The target is the bacterial addiction module toxin RelE: MFVRHFVGGVLRVEILDACLKELRSFPKEVLRDFLDATAKLETGLILSMPLSRSLPSLGAGVHELRLKGKSGIFRVIYFMKKKEAFYMVHAFTKKSQKTPQKNIKLALKRIKRFK

We start from this antibody Fv, with its heavy chain (HC) and light chain (LC) each numbered sequentially: VH: DVQLQESGPSLVKPSQTLSLTCSVTGDSVTNRFWSWIRKFPGNRLEYMGYVSVSGSTDYNPSLKSRISITRDTSKNQYYLDLNSVTTEDTATYYCANGAFQYWGQGTLVTVSA VL: DIVLTQSPATLSVTPGNSVSLSCRASQSIDSRLHWYQQKSHESPRLLIKFASSAPSGIPSRFSGSGSGTDFTLSINSVETEDFGMYFCQQLYQLPLTFGGGTKLEIK

This is the structural model for those sequences.
């Protein structure tokens, strides 16, 4: 569970344990930008490009955070459930040798389990 | 519980800089967005701006370059500086978190010659 | 900037009666509207979030409705502690803006 969950906030941000492990590998400056983005979501502010992009092909309410650091480009897939909370489900880098499809499939699997 | 308290002068002369401090207890100033809001005579509220977790800022365009919001993590405080004030800046100033759930008590600042 | 227009400016009511306060946005803001209460010599208090959701601890006589541009705060059976100012506030875009307020006062 991510420490920045705001008690009594307008909306909650929850971080799946597997996503939290992935986030720990991000550079400090990228994590700082991630924390800013989650704090905006907790206030109820809408995130838009360039920071956040809707991913409707992955399902209603699915988005990606678009973070950039000195060492590369970073993404966090998240979704909103019933106007009550945002769930951070998969964090990854685009400098990885991994296929883009692997990241999409993993995010969908985690969203499906999460309900 | 998060608590906020404003401090600073109650009287400022025109053309001077209005400087206020918000002291935060119950949380670190680096853990949340922190905002300034003011209430004019006649009960009109105006969002002034915020400082984010990373230290980045957003300012109401109505205040343009007159406003600065900064923080000091060692004192667990954040600050409002409003430059070149006029009598139209007379208001009650509130500090609040970014979700506007925790508010300070407010401090009246009068701008008068 | 998104303009929020509250009406009426002043509403006089006898305790026990029910009232509705209006907030209209200059453009669609979906449901991204909050209602605040401010009593004399107090800081604002969040009453309703996202047009219709009441935070924990808010009396059930307060309810909110609306989406798009037209929003309503309803107070069923007004109590003496309810008198004061009521403000709507949008979170659709920066800068965040507030309505001009409705003063609820005893008849």
């Amino acid at each position: 569970m991510f420490v920045r969950h705001f008690v009594g906030g307008v909306l909650r941000v929850e971080i799946l344990d597997a996503c939290l492990k992935e986030l720990r590998s991000f550079p400090k400056e990228v994590l700082r930008d991630f924390l800013d983005a989650t704090a905006k979501l907790e206030t109820g502010l809408i995130l838009s490009m360039p920071l956040s992009r809707s991913l409707p092909s992955l399902g209603a309410g699915v988005h990606e955070l678009r973070l950039k650091g000195k060492s590369g480009i970073f993404r966090v897939i998240y979704f909103m459930k019933k106007k009550e909370a945002f769930y951070m489900v998969h964090a990854f880098t685009k400098k990885s040798q991994k296929t883009p499809q692997k990241n999409i499939k993993l995010a969908l699997k985690r969203i499906k389990r999460f309900k | 519980d998060v608590q906020l308290q404003e401090s600073g002068p109650s009287l400022v002369k025109p053309s001077q800089t209005l400087s206020l401090t918000c002291s935060v207890t119950g949380d670190s100033v680096t853990n949340r967005f922190w905002s300034w809001i003011r209430k004019f005579p006649g009960n009109r509220l105006e969002y002034m701006g915020y400082v984010s977790v990373s230290g980045s800022t957003d300012y109401n365009p109505s205040l343009k370059s007159r406003i600065s919001i900064t923080r000091d993590t060692s004192k667990n405080q954040y600050y409002l500086d409003l430059n070149s004030v006029t009598t139209e800046d007379t208001a009650t100033y509130y500090c609040a978190n970014g979700a506007f759930q925790y508010w300070g008590q407010g401090t009246l600042v009068t701008v008068s010659a | 900037d998104i303009v929020l227009t509250q009406s009426p400016a002043t509403l006089s009511v006898t305790p026990g009666n029910s009232v509705s306060l209006s907030c209209r946005a200059s453009q669609s803001i979906d449901s991204r509207l909050h209602w605040y209460q401010q009593k004399s010599h107090e800081s604002p208090r969040l009453l309703i979030k996202f047009a219709s959701s009441a935070p924990s601890g808010i009396p059930s006589r307060f309810s909110g409705s609306g989406s798009g541009t037209d929003f309503t705060l309803s107070i069923n059976s007004v109590e003496t502690e309810d008198f004061g100012m009521y403000f709507c506030q949008q979170l659709y875009q920066l800068p965040l803006t507030f309505g001009g307020g409705t003063k609820l006062e005893i008849k």

All structures and changes in binding here are computed, and none has been confirmed by measurement.

Our first design combines HC Q101G with LC R32L, and it is predicted to bind more weakly than the starting antibody. In CDR-H3, HC Q101 hydrogen-bonds to the backbone of target G8 and lies against G9. In CDR-L1, LC R32 hydrogen-bonds to the backbone of target G44 and touches I46. Neither glycine nor leucine can make such side-chain bonds, which may explain the decline, though the new complex is too uncertain to inspect. The starting antibody remains the template, the best design so far, on which we build.

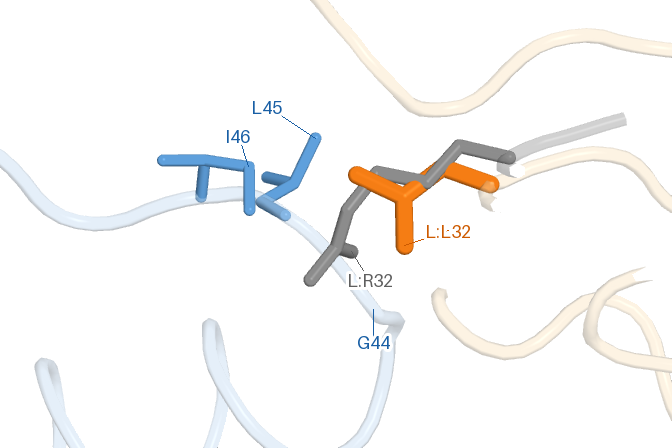
LC R32L beside target G44, L45 and I46, with the old side chain in gray, the new one in orange and target residues in blue. The close-ups each come from a single predicted structure, whose polar contacts are dashed; the text follows the consensus of the predictions, so the two can differ.

With HC N31Q and HC G98Y, predicted affinity falls. HC N31, in CDR-H1, uses its backbone to bond with target R4, and glutamine could in principle do the same. HC G98, in CDR-H3, just grazes target T43, so a tyrosine ring might crowd that spot. We get no reliable placement of the antibody to check this.

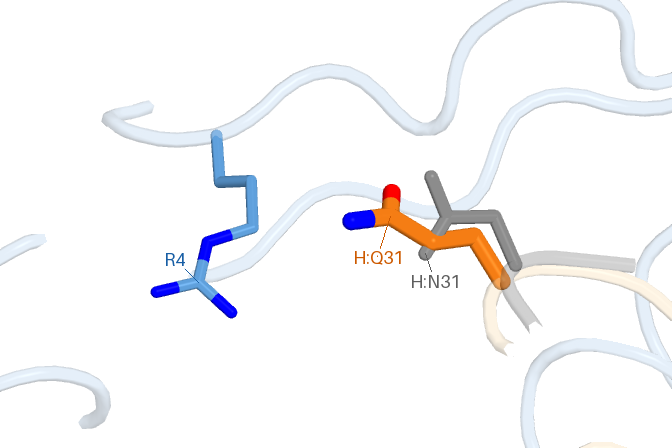
HC N31Q near target R4.

Next come HC S54W and LC L94W, and the design is predicted to bind more weakly. HC S54, in CDR-H2, rests against target R32 and hydrogen-bonds to D36 through both backbone and side chain. LC L94, in CDR-L3, makes a hydrophobic contact with target L45. A large, rigid ring may fit poorly at either site, but the binding mode is unresolved and we cannot say which.

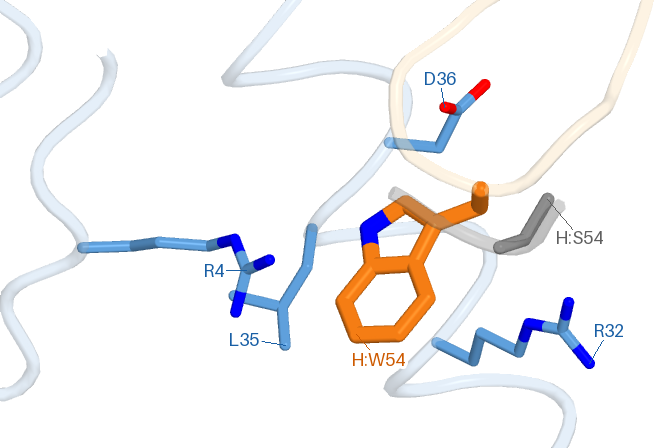
HC S54W with target R4, R32, L35 and D36.

Now take HC S52M, HC S54Y and HC A99R together. Predicted affinity falls, and the model offers no dependable arrangement. In the template, both serines hydrogen-bond to target D36, while HC A99 brushes target V10 and T43. The design replaces the small hydroxyl groups serving that aspartate and puts a long, charged side chain beside uncharged residues. Either could be costly.

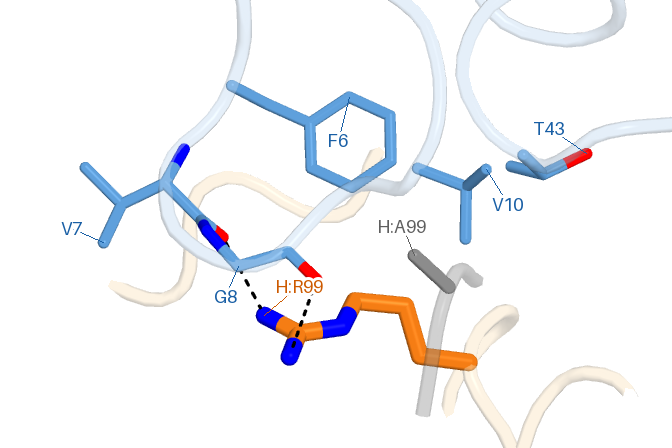
HC A99R among target F6, V7, G8, V10 and T43.

The single substitution LC L91N leaves predicted affinity about the same. The leucine, in CDR-L3, only skims target T43 through I46. Asparagine hydrogen-bonds to the backbone of T43 and settles against G44. A polar group that gives up water to form a bond often gains little overall, which may be the case here. We keep the template.

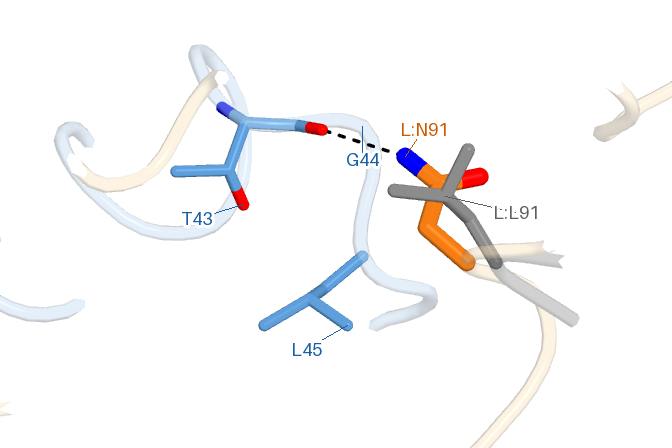
LC L91N beside target T43, G44 and L45.

A design with HC N31E, LC R32Y and LC L91W is predicted to bind much more weakly. HC N31 had its backbone bond to target R4, LC R32 had its hold on target G44 and I46, and LC L91 lightly touched that same loop. Crowding aromatic rings there while removing the arginine is a plausible cause, although we have no trustworthy structure to confirm it.

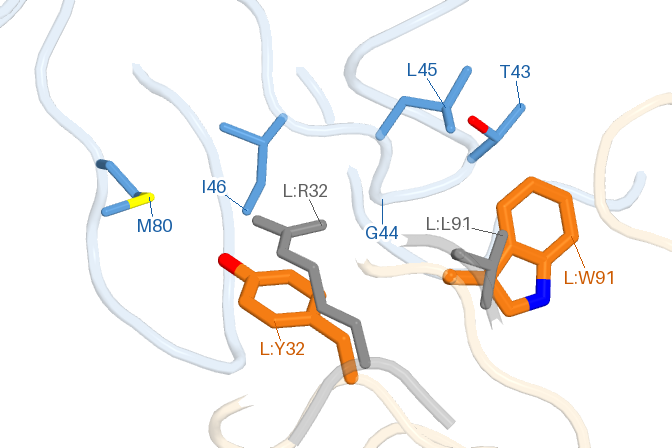
LC R32Y and LC L91W with target T43, G44, L45, I46 and M80.

For HC G98Q on its own, predicted affinity falls. This time we can assign the effect to one position, even though the new contacts are uncertain. The glycine makes only a glancing contact with target T43. Perhaps there is no room for a long side chain, or perhaps CDR-H3 needs a backbone shape that glycine adopts easily.

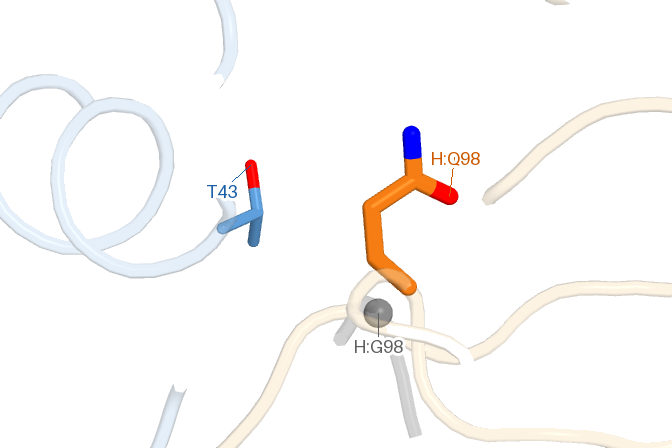
HC G98Q next to target T43.

HC R32W, in CDR-H1, makes essentially no difference to predicted affinity. The arginine hardly reaches target R4, whereas tryptophan lies against target V7, G8 and E42. Elsewhere, HC Q101 gains packing on target G8 and LC L96 on target L45, while HC S54 loses touch with target R32. So added contact need not improve a design, and the template stays.

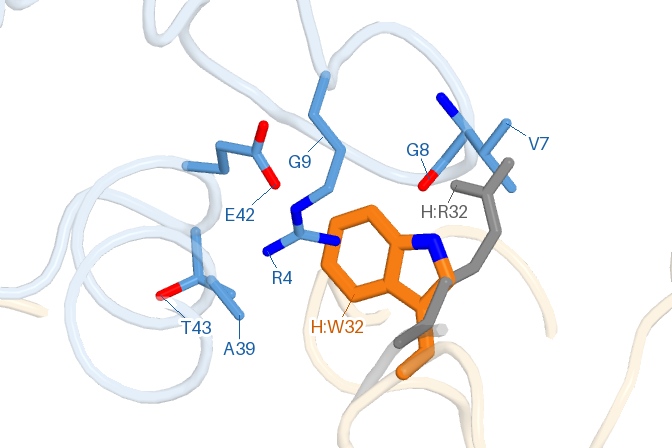
HC R32W with target R4, V7, G8, G9, A39, E42 and T43.

When we combine HC S52Q, HC S56T and LC F50Q, the antibody is predicted to bind more weakly. HC S52 was bonded to target D36, which HC S56 only brushed. LC F50, in CDR-L2, covered target V10, L11 and G44. Polar glutamine seems a poor replacement for a ring on that hydrophobic patch, but the modelled complex is too doubtful to separate the effects.

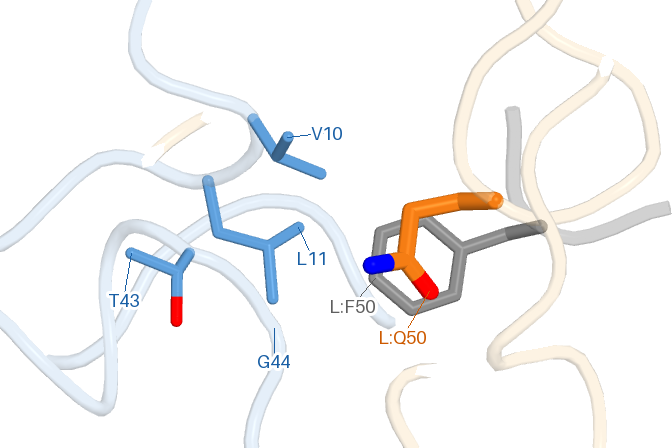
LC F50Q facing target V10, L11, T43 and G44.

With HC S52T, HC Q101I and LC S31E, predicted affinity rises. At HC 52, threonine gives up the hydrogen bond to target D36 and retains only a faint contact. HC I101 trades the glutamine's bond to target G8 for packing along G8, G9 and V10, where the glycines leave a flat surface that a nonpolar side chain can cover. LC E31, in CDR-L1, turns a marginal contact with target K83 into a salt bridge.

Unchanged residues join in as well. HC R32 forms a salt bridge with target E42, HC Y50 meets target L45, and HC N97 now bonds to the backbone of target G8. We cannot divide the credit among the substitutions, and all three go into the new template.

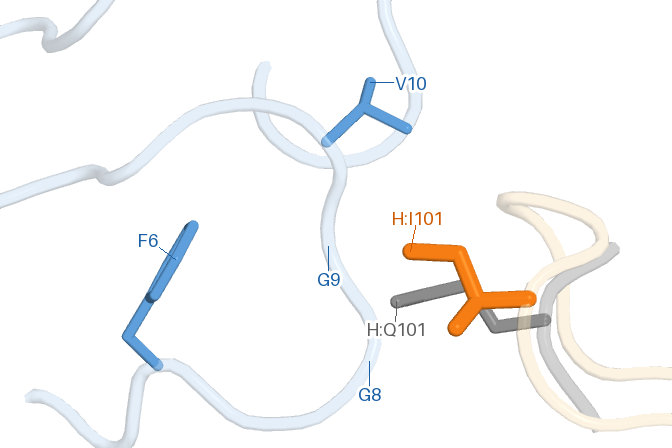
HC Q101I with target F6, G8, G9 and V10.

On that template we try HC S54G, HC G98W and LC L91Y. Predicted affinity falls sharply, with no convincing placement on the target. Glycine removes the hydroxyl that HC S54 offered to target D36. Meanwhile, large rings replace HC G98, close to target T43, and LC L91, which was resting on target G44. Crowding is a reasonable suspicion, especially as glutamine alone was unfavorable at HC 98.

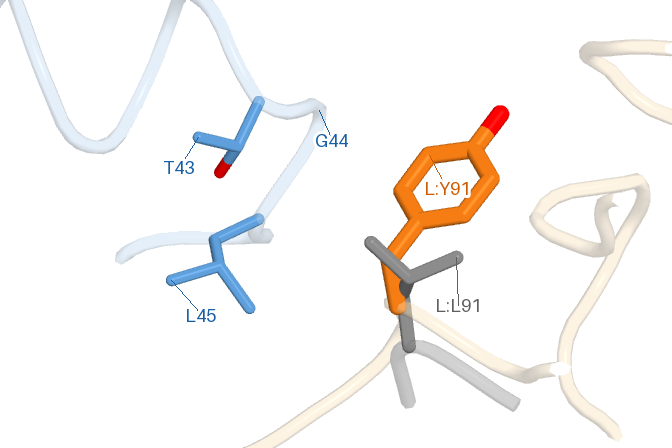
LC L91Y beside target T43, G44 and L45.

The combination of HC R32K, LC K49A and LC L91Y is predicted to bind far more weakly. In this template, HC R32 bonds to the backbone of target H5 and V7 and pairs with E42. Lysine keeps the charge but lacks arginine's broad hydrogen-bonding group. Alanine cannot make the bond from the framework residue LC K49 to the backbone of target V10, and tyrosine again adds bulk by target G44. Without a clear structure, each remains a suspect.

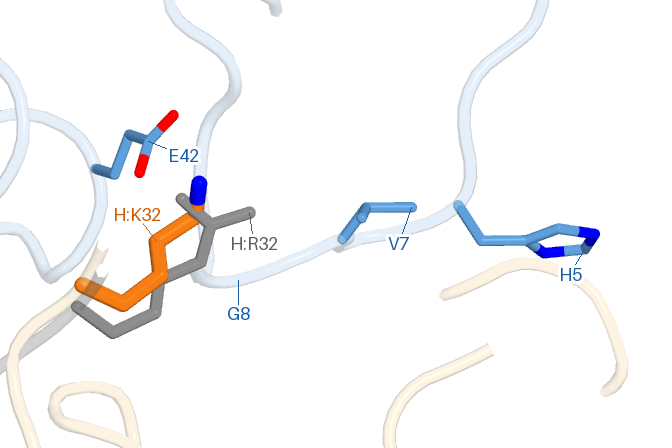
HC R32K with target H5, V7, G8 and E42.

Now consider HC S54L alone, which is predicted to bind more tightly. Leucine loses the serine's side-chain bond to target D36, but keeps the backbone bond and packs against both target R32 and D36. HC F33 gains contact with target D36 and T43, and the backbone of LC F50 bonds to target K83, while LC Y92 leaves target I46.

So the serine hydroxyl is dispensable. Leucine probably does well by covering the carbon portions of those charged side chains on the target helix. Glycine, tyrosine and tryptophan came with other substitutions, so we cannot tell whether they would fit alone. We carry HC L54 forward.

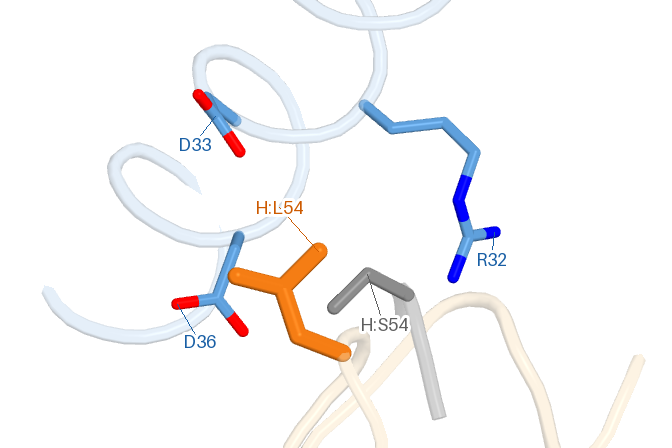
HC S54L against target R32, D33 and D36.

Adding HC S56K and LC L91N, we see predicted affinity rise. Neither serine nor lysine at HC 56 has a lasting contact with the target. Asparagine at LC 91 rests on target G44 just as leucine did, and HC I101 loses contact with target V10. These contacts do not explain the gain. LC L91N was neutral on the earlier template, so the cause could be the lysine, the changed surroundings or both. Both substitutions join the template.

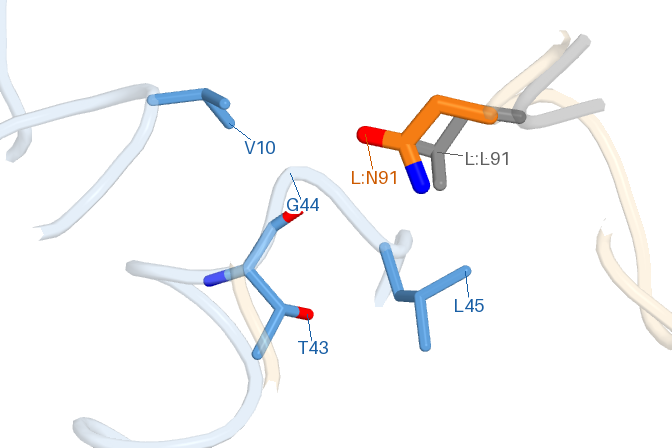
LC L91N with target V10, T43, G44 and L45.

HC N31S, HC R32K and HC G98R together bring a large fall in predicted affinity. HC N31 had only slight contact with target L35 and A39, so it seems to have little to lose. HC R32, however, was bonded to the backbone of target V7 and paired with E42, and HC G98 is the glycine by target T43 that we have already found sensitive. Those positions are the likelier causes, though the new interface cannot be read reliably.

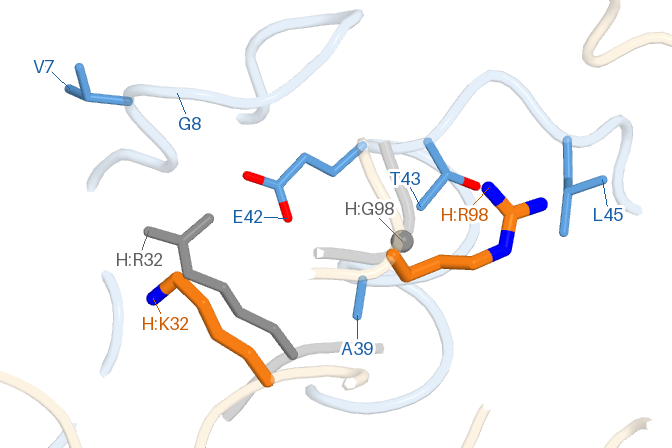
HC R32K and HC G98R with target V7, G8, A39, E42, T43 and L45.

With HC N31E, LC S52D and LC Y92M, the antibody is predicted to bind more tightly. HC E31 packs against target L35, which asparagine only grazed. In CDR-L2, LC D52 turns the serine's hydrogen bond with target K83 into a salt bridge. LC M92 just reaches target I46, where tyrosine no longer had a stable contact, and HC R32 loses its bond to target V7. Better charge pairing is an appealing explanation, but no design isolates it. We keep all three substitutions.

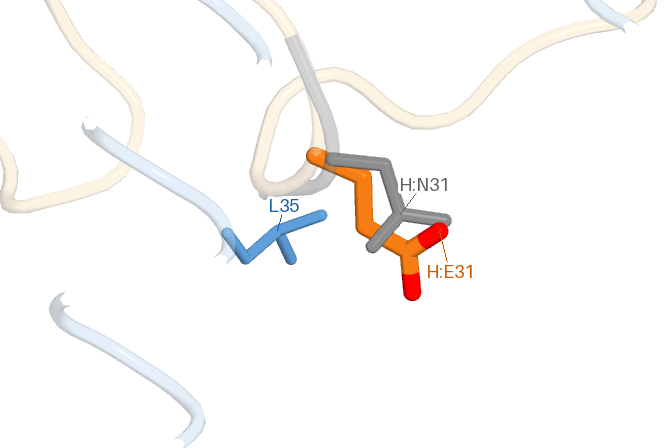
HC N31E beside target L35.

That gives us the best design of the series, predicted to bind much more tightly than the start and modelled with a confident interface. It carries HC N31E, S52T, S54L, S56K and Q101I, along with LC S31E, S52D, L91N and Y92M.

Here is its sequence: VH: DVQLQESGPSLVKPSQTLSLTCSVTGDSVTERFWSWIRKFPGNRLEYMGYVTVLGKTDYNPSLKSRISITRDTSKNQYYLDLNSVTTEDTATYYCANGAFIYWGQGTLVTVSA VL: DIVLTQSPATLSVTPGNSVSLSCRASQSIDERLHWYQQKSHESPRLLIKFADSAPSGIPSRFSGSGSGTDFTLSINSVETEDFGMYFCQQNMQLPLTFGGGTKLEIK

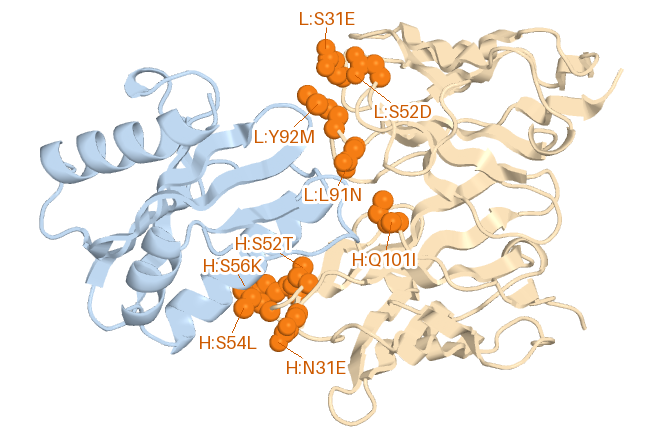
The whole final complex, with the target in pale blue, the antibody in pale orange and side chains that differ from the start as orange spheres.

So what does RelE want from a binder? Along the target helix from R32 to T43, the predictions favor nonpolar cover from HC F33, V53 and L54, with backbone hydrogen bonds to target D36. HC L54 is the one gain we can trace to a single substitution. At the edge, HC E31 lies against target L35, and HC R32 pairs with target E42.

On the target loop from V7 to L11, they favor aliphatic and aromatic side chains at HC A99, I101 and Y102 and LC F50, while HC N97 and LC K49 bond to the exposed backbone. The target's G44 to I46 loop is held by LC R32, a compact LC N91 and HC Y50. Target K82 and K83 suit acidic partners, supplied by LC E31 and, for K83, LC D52.

The predictions argue most directly against replacing HC G98. More tentatively, because these changes came in groups, they disfavor large rings at LC 91, lysine at HC 32, and giving up LC R32, K49 or F50. They favor keeping those anchors, covering the target's exposed nonpolar surface and placing negative charge beside its K82 and K83.